Biochemist: The target is an archaeal MIP18 family-like domain-containing protein, possibly just one domain: MMKCGRIINIRFLFFSQTLWRRTVLTELEEKVRKEVGNVVDPETGLTFGQMNMITSVKETEPGVVQIEFVPSSPFCPIAFKLAMDVKNAAAKVEGVKRAIVHCRGHTMEEAINKMVNK

The starting binder is an antibody Fv: VH: QVQLVQSGAEVKKPGASVKVSCKAFGYTFTDWNIHWVRQAPGQGLEWVGWINPEFGNTNYAQKFQGRVTMTRDTSISTAYMELSRLRSDDTAVYYCARLAGSSLEFDIWGQGTMVTVSS VL: DIQMTQSPSSVSASVGDRVTIACRASESIMILLNWYQQRPGKAPQLLIYAASKLHSGVPSRFSGSGSGTDFTLTINSLQPEDFATYYCQQGFDLPYTFGGGTKLEIK

In silico complex, binder last:
């Protein structure tokens, strides 16, 4: 049985607060990062922020946010759902007109990105 | 043999509490979330909540928030559900079930624990 | 909360019949739809996960289909052991919710 949320402990250690503090975020970027980071992984019960699964949030045009999402495993069987959770969490933030999710590091990432951004 | 074995039936009065146990066999207890699902007599299935046995964090359905506490003892591979301030409509069979990650399905169920709440 | 609606609530059928049970979600759940069989006095048992995949040991006369909001469970050539109650469950969003059940009775 493959388990999505518990396969790679190394992910907890890859991102430090220092890296994220060095990047200046817009007000919308901060709100979106907080909201998508609060999504709970159903297999661990930890938030995506605690698992460092949200690697980038960028406002590329007013109200248009780009979110980079890395599942804990390249073979995670529920990655389509997790990407949709990111999209839905971002979309409910006041000021977001469009949320674009970029799944990275998954064997099905192209299909996931087509589905979640349609 | 992978299985979940639950404690025996309970009869309680309104206002009391009940604590149901669920012991895991044949797999690594801390690798899988345990969910609790109940079924009133002649009724369908209702999700109560879950516990992550590794970290002890929990999530409860809103209607049980404030009345349910889920815990575990990893040394004996056992999860617990405690429901307080019991009332007659809490009469049900309470199941523990293991969550699998293929489609968030319950692949192993305990045999169920009947909790009867009556005056 | 995602509402799961099963139909019919009961069905009478004979050994050898084909039975189809429907499950509808109030919003898209993609393919995160699971089916369980519950015999009287027993715990539910997983039959089908991810809408269409048979759980280990489940006979091939069971099949599932659907995606999005509309799903079906089909039992081909009913056997005496198939008379039970069937539940669908969505695994898309908490709280996980179940359909109201379909009781399959012998005619």
């Amino acid at each position: 049985m493959m388990k999505c949320g518990r396969i790679i402990n190394i992910r907890f250690l890859f991102f430090s607060q220092t890296l994220w503090r060095r990047t200046v975020l817009t007000e919308l970027e901060e709100k979106v990062r907080k909201e998508v980071g609060n999504v709970v992984d159903p297999e661990t019960g930890l938030t995506f922020g605690q698992m460092n699964m949200i690697t980038s949030v960028k406002e590329t045009e007013p109200g248009v946010v780009q979110i980079e999402f890395v599942p804990s495993s390249p073979f995670c069987p529920i990655a389509f759902k997790l990407a949709m959770d990111v999209k839905n969490a971002a979309a409910k933030v006041e000021g977001v007109k469009r949320a674009i999710v970029h799944c990275r590091g998954h064997t099905m990432e192209e299909a996931i990105n087509k589905m979640v951004n349609k | 043999q992978v299985q979940l074995v639950q404690s025996g039936a309970e009869v309680k009065k309104p206002g009391a509490s009940v604590k149901v146990s669920c012991k895991a066999f044949g797999y690594t207890f801390t690798d899988w979330n345990i969910h609790w699902v109940r079924q009133a007599p002649g009724q369908g299935l209702e999700w109560v909540g879950w516990i992550n046995p590794e970290f002890g964090n929990t999530n409860y359905a809103q209607k049980f928030q404030g009345r349910v506490t889920m815990t575990r003892d990893t040394s004996i591979s056992t999860a617990y559900m405690e429901l307080s301030r019991l009332r007659s409509d809490d009469t049900a069979v309470y199941y523990c079930a293991r969550l699998a990650g293929s489609s968030l399905e319950f692949d192993i169920w305990g045999q169920g624990t009947m909790v009867t709440v009556s005056s | 909360d995602i509402q799961m609606t099963q139909s019919p609530s009961s069905v009478s059928a004979s050994v050898g019949d084909r039975v189809t049970i429907a499950c509808r979600a109030s919003e898209s759940i993609m393919i995160l739809l699971n089916w369980y069989q519950q015999r009287p006095g027993k715990a539910p048992q997983l039959l089908i996960y991810a809408a269409s995949k048979l759980h280990s040991g489940v006979p091939s006369r069971f099949s599932g289909s659907g995606s999005g909001t509309d799903f079906t469970l089909t039992i081909n050539s009913l056997q005496p052991e198939d008379f039970a109650t069937y539940y669908c469950q969505q695994g898309f969003d908490l709280p996980y919710t179940f359909g109201g059940g379909t009781k399959l009775e012998i005619k």

How does it sit?

Structural biologist: All structures and binding effects here are computed, not measured, and may be mistaken. Numbering is sequential along each chain; H: and L: mark heavy and light chains, and target residues have no prefix. The heavy chain meets Met1, Lys3 and Arg6 and hydrogen-bonds to the backbone of the Pro42 to Gly45 loop. H:Leu104 lies against Pro42, Ile78 and Lys81, while the light chain covers helical Phe80 and Lys81.

Biochemist: What does L:Leu32Trp do?

Structural biologist: This CDR-L1 leucine rests against Lys81. The candidate comes out behind the start in the prediction, with no reliable pose. Tryptophan may be too bulky here.

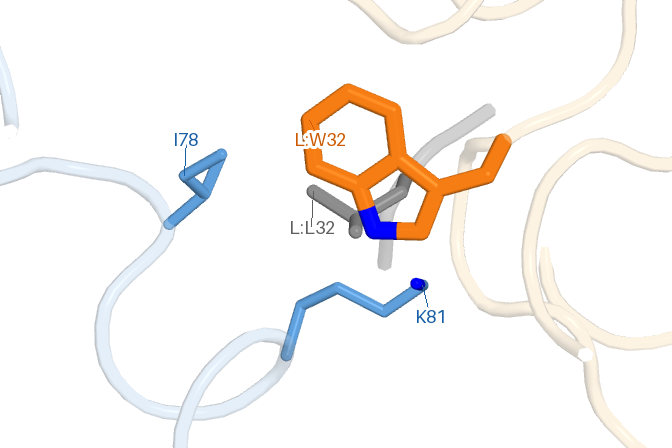
L:Leu32Trp beside Ile78 and Lys81, with the old side chain gray, the new one orange and target residues blue. The close-ups each come from a single predicted structure, whose polar contacts are dashed; the text goes by what most predictions agree on, which may be fewer bonds.

Biochemist: And H:Asp31Ala?

Structural biologist: The aspartate, in CDR-H1, makes backbone hydrogen bonds with Lys3 and Arg6. Alanine falls behind in the prediction and cannot be placed confidently. Negative charge may suit those basic neighbours.

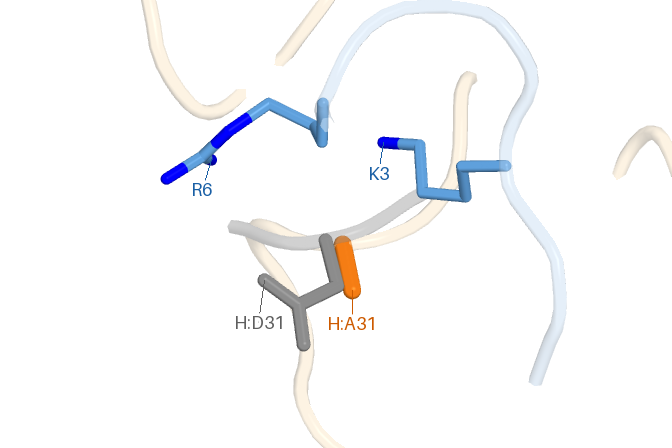
H:Asp31Ala with Lys3 and Arg6.

Biochemist: What about H:Ser102Arg with L:Phe92Leu?

Structural biologist: The CDR-H3 serine grazes Met1, Pro77 and Ile78; the CDR-L3 phenylalanine holds Lys81 through packing and a backbone hydrogen bond. The prediction puts the pair behind. With the pose uncertain, neither mutation can be singled out.

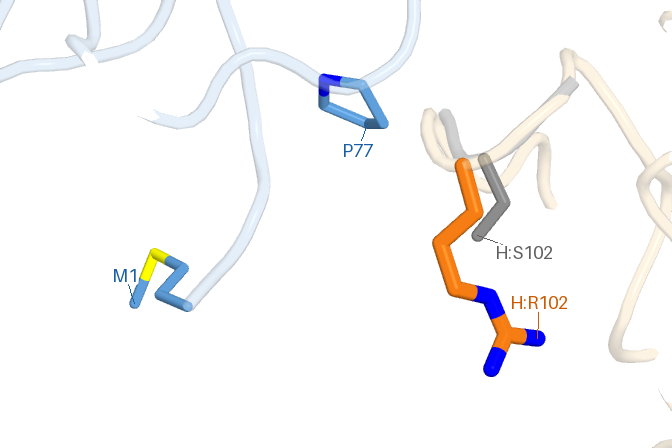
H:Ser102Arg near Met1 and Pro77.

Biochemist: And H:Ser103Asn, next door?

Structural biologist: That serine only brushes Ile78. Asparagine comes out behind in the prediction, and no dependable structure shows why.

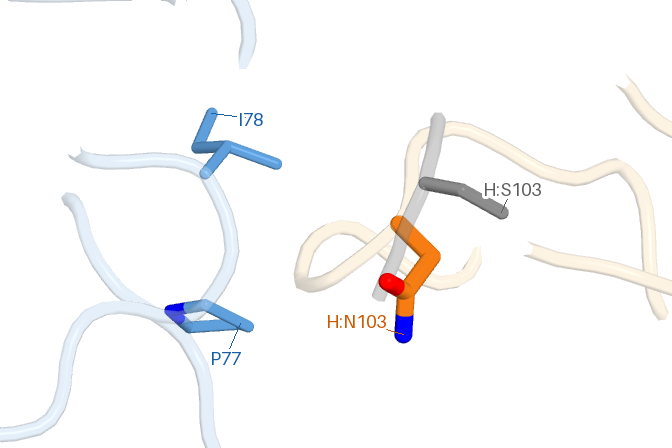
H:Ser103Asn overlaid on the earlier pose, with Pro77 and Ile78.

Biochemist: How do H:Trp32Tyr and L:Phe92His fare together?

Structural biologist: The CDR-H1 tryptophan lies against Met1 and Lys3, the phenylalanine against Lys81. This candidate lands behind in the prediction, so the start remains the incumbent. Its pose is unresolved, but both replacements offer less hydrophobic surface, which might matter.

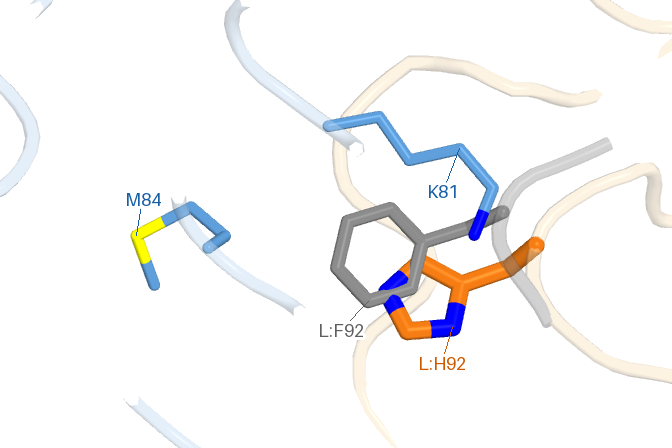
L:Phe92His with Lys81 and Met84.

Biochemist: What about L:Ile31Phe with L:Phe92Tyr?

Structural biologist: The CDR-L1 isoleucine has no lasting target contact, while L:Phe92 holds Lys81. The pair comes out ahead in the prediction and becomes the incumbent. Tyrosine keeps the packing and backbone bond to Lys81, L:Phe31 skims Pro77, and L:Met30 gains contact with Met84. The light chain may fit the helix better, though the credit cannot be divided.

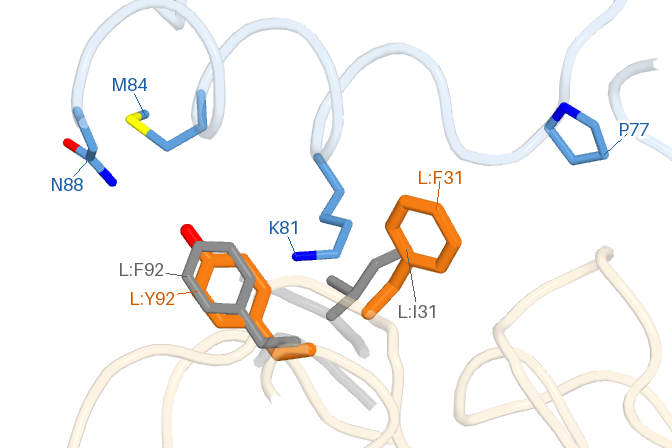
L:Phe92Tyr and L:Ile31Phe with Pro77, Lys81, Met84 and Asn88.

Biochemist: And H:Asn33Gln?

Structural biologist: In the incumbent, this CDR-H1 asparagine hydrogen-bonds to Arg6 and the backbone of Glu43 and Thr44, and leans on Thr44. Glutamine moves ahead in the prediction and is kept. It gives up Arg6, bonds to the Pro42 and Glu43 backbone and packs against Glu43, while H:Asn57 gains a bond to the Thr44 backbone. The longer side chain probably fits this loop better.

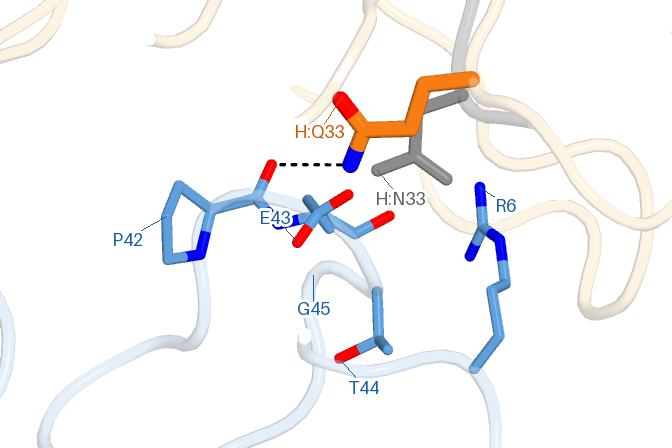
H:Asn33Gln with Arg6 and the Pro42 to Gly45 loop.

Biochemist: What happens with H:Phe55Ile and L:Leu32Ile?

Structural biologist: The CDR-H2 phenylalanine contacts Ile8 and Leu46; the leucine contacts Lys81. The candidate comes out about level in the prediction, so the incumbent stays. The isoleucines retain Leu46 and Lys81, perhaps packing enough without Ile8. Elsewhere, L:Asp93 loses both a salt bridge to Lys81 and its closeness to like-charged Asp85.

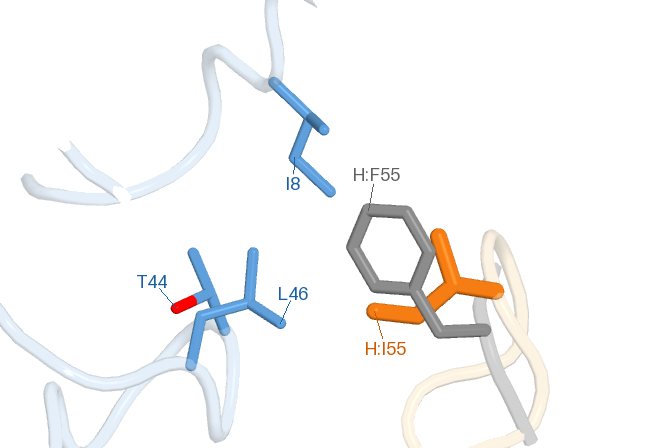
H:Phe55Ile with Ile8, Thr44 and Leu46.

Biochemist: And H:Asp31Ala combined with H:Ser102Pro?

Structural biologist: The aspartate has a backbone bond with Lys3, and the serine lightly touches Met1, Met2, Pro77 and Ile78. The prediction leaves this pair far behind, without a trustworthy pose. Alanine was already unfavorable in the starting design, and proline may additionally distort CDR-H3.

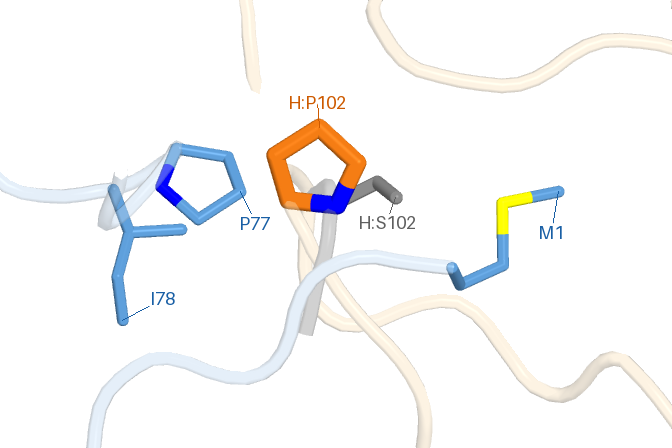
H:Ser102Pro overlaid on the earlier pose, with Met1, Pro77 and Ile78.

Biochemist: What about H:Gly101Tyr with the reversion L:Phe31Ile?

Structural biologist: The CDR-H3 glycine grazes Met2, Glu43, Pro77 and Ile78; the phenylalanine brushes Pro77 and Phe80. Together the mutations come out behind in the prediction. Tyrosine packs against Lys3 and Glu43, but isoleucine makes no stable contact, and L:Asp93 loses its Lys81 salt bridge and proximity to Asp85. Either mutation could be responsible.

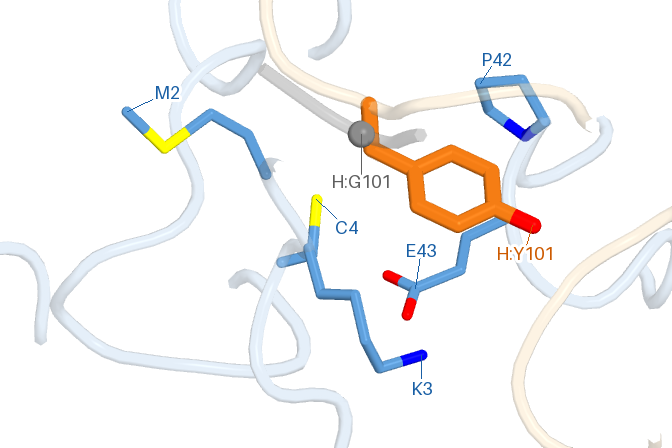
H:Gly101Tyr with Met2, Lys3, Cys4, Pro42 and Glu43.

Biochemist: And H:Gly101His with L:His55Phe?

Structural biologist: The glycine has those same light contacts, and the CDR-L2 histidine has no persistent ones. In the prediction, this candidate also ends up behind. H:His101 meets Glu43, L:Phe55 stays unengaged, and L:Asp93 loses the same interactions. Bulk at H:101 may shift the interface, although neither candidate isolates it.

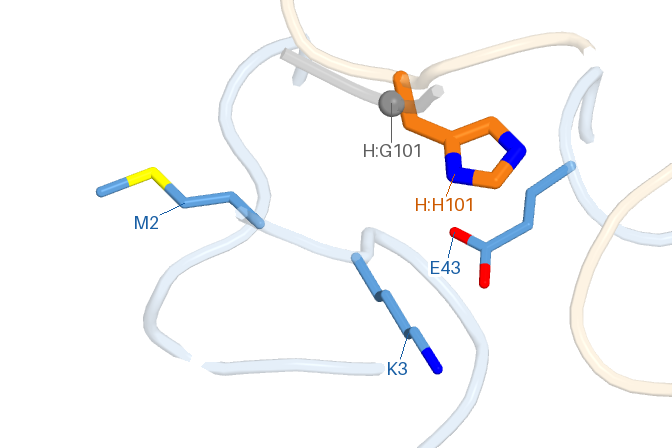
H:Gly101His with Met2, Lys3 and Glu43.

Biochemist: What does L:Asp93Asn do?

Structural biologist: This CDR-L3 aspartate forms a salt bridge with Lys81 but sits near Asp85. Asparagine comes out ahead in the prediction and joins the incumbent. It hydrogen-bonds to Lys81; meanwhile H:Trp32 gains packing with Met1, and H:Leu104 loses it with Lys81. A neutral amide probably keeps the lysine engaged without repelling Asp85.

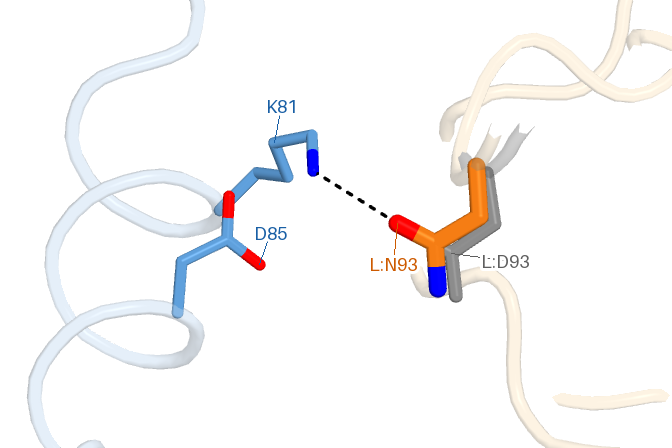
L:Asp93Asn with Lys81 and Asp85.

Biochemist: And H:Trp32Asp?

Structural biologist: The tryptophan covers Met1 and Lys3. Aspartate drops behind in the prediction. It forms a salt bridge with Lys3, but the ring's packing disappears, as does H:Asp31's backbone bond to Lys3. The charge pair apparently cannot repay those losses.

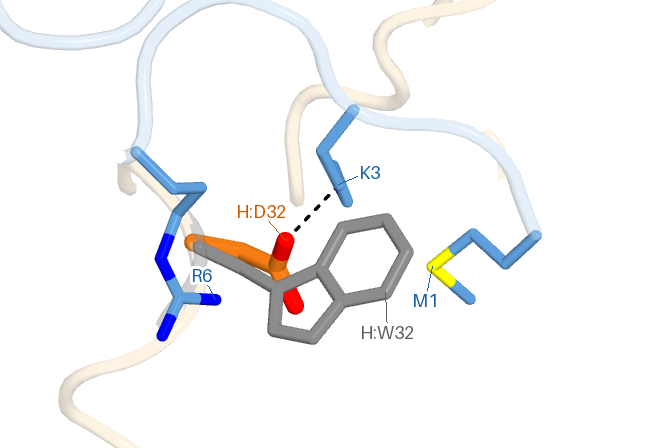
H:Trp32Asp with Met1, Lys3 and Arg6.

Biochemist: How about H:Glu54Gly?

Structural biologist: This CDR-H2 glutamate makes a salt bridge with Arg6. The prediction has glycine roughly level, and the incumbent keeps glutamate. Glycine has no steady contact, suggesting that the bridge adds little overall.

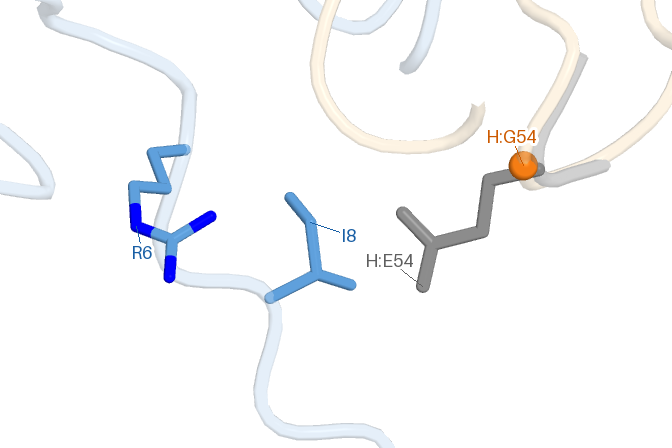
H:Glu54Gly with Arg6 and Ile8.

Biochemist: And H:Phe55Leu with L:Leu32Pro?

Structural biologist: The phenylalanine rests on Leu46, the leucine on Lys81. This candidate comes out far behind in the prediction, with no credible pose. Since isoleucines were tolerated at both positions, proline disturbing CDR-L1 is the likelier cause, but that is an inference.

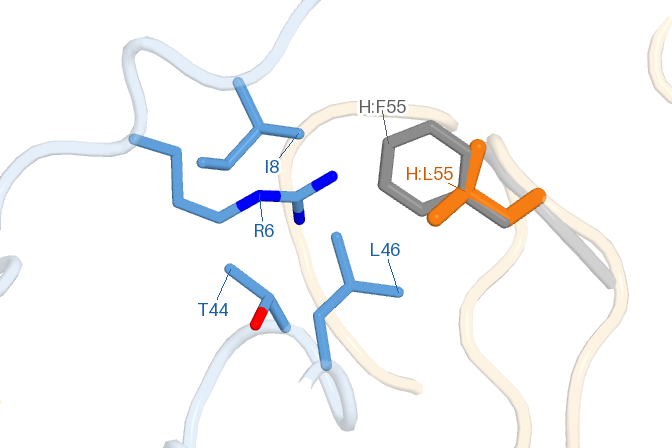
H:Phe55Leu overlaid on the earlier pose, with Arg6, Ile8, Thr44 and Leu46.

Biochemist: What about H:Gln33Leu with L:Met30Leu?

Structural biologist: The glutamine bonds to the Pro42 and Glu43 backbone and lies against Glu43; the CDR-L1 methionine touches Phe80, Lys81, Met84 and Met115. The prediction puts the pair ahead, and both are carried forward. H:Leu33 packs against Glu43 and Thr44, while L:Leu30 keeps Phe80 and Lys81. Compact nonpolar side chains may fit with less cost in flexibility, but either mutation could supply the gain.

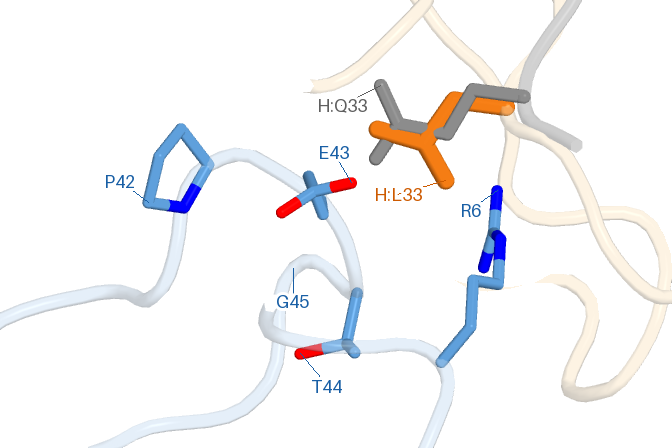
H:Gln33Leu with Arg6 and the Pro42 to Gly45 loop.

Biochemist: And H:Leu33Asn, restoring the starting residue?

Structural biologist: The leucine sits against Glu43 and Thr44. Asparagine comes out behind in the prediction, despite hydrogen bonds to Arg6 and the Glu43 backbone. Packing seems to matter more here, perhaps because polar groups must shed water before bonding.

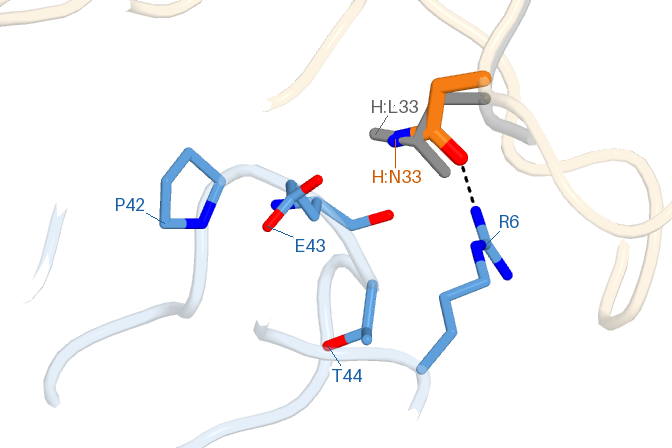
H:Leu33Asn with Arg6, Pro42, Glu43 and Thr44.

Biochemist: Which design is best overall?

Structural biologist: The incumbent carrying H:Asn33Leu, L:Met30Leu, L:Ile31Phe, L:Phe92Tyr and L:Asp93Asn. It comes out far ahead of the start in the prediction, with a confidently modelled interface. Its sequence is: VH: QVQLVQSGAEVKKPGASVKVSCKAFGYTFTDWLIHWVRQAPGQGLEWVGWINPEFGNTNYAQKFQGRVTMTRDTSISTAYMELSRLRSDDTAVYYCARLAGSSLEFDIWGQGTMVTVSS VL: DIQMTQSPSSVSASVGDRVTIACRASESILFLLNWYQQRPGKAPQLLIYAASKLHSGVPSRFSGSGSGTDFTLTINSLQPEDFATYYCQQGYNLPYTFGGGTKLEIK

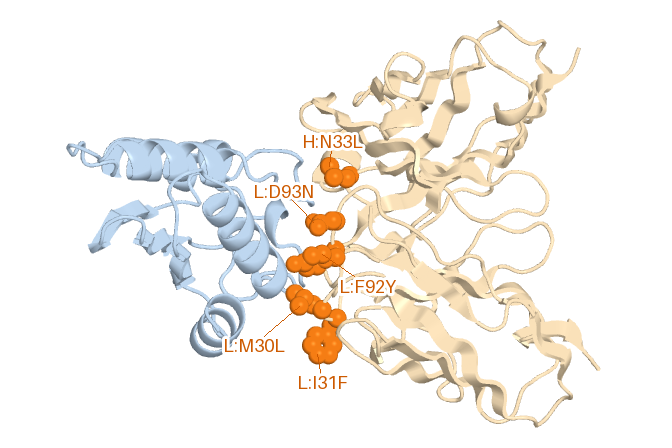
The whole final complex, with the target pale blue, the binder pale orange and side chains differing from the start as orange spheres.

Biochemist: So what does this target want from a binder?

Structural biologist: Along the Pro42 to Leu46 loop, the predictions favor nonpolar packing from H:Leu33, H:Trp50, H:Phe55 and H:Leu104, with H:Asn52 and H:Asn57 bonding to the target backbone. Near Lys3 and Arg6, they favor acidic H:Asp31 and the broad ring of H:Trp32. Around Lys81, they favor aliphatic side chains at L:30 and L:32, aromatic L:Tyr92, which arrived together with L:Phe31, and a neutral hydrogen-bonding partner at L:93.

They disfavor negative charge beside Asp85, tryptophan at L:32, asparagine at H:103, and trading packing for polar contacts at H:32 or H:33. Judging from paired mutations only, they also argue against large residues at H:101 and proline at H:102 or L:32.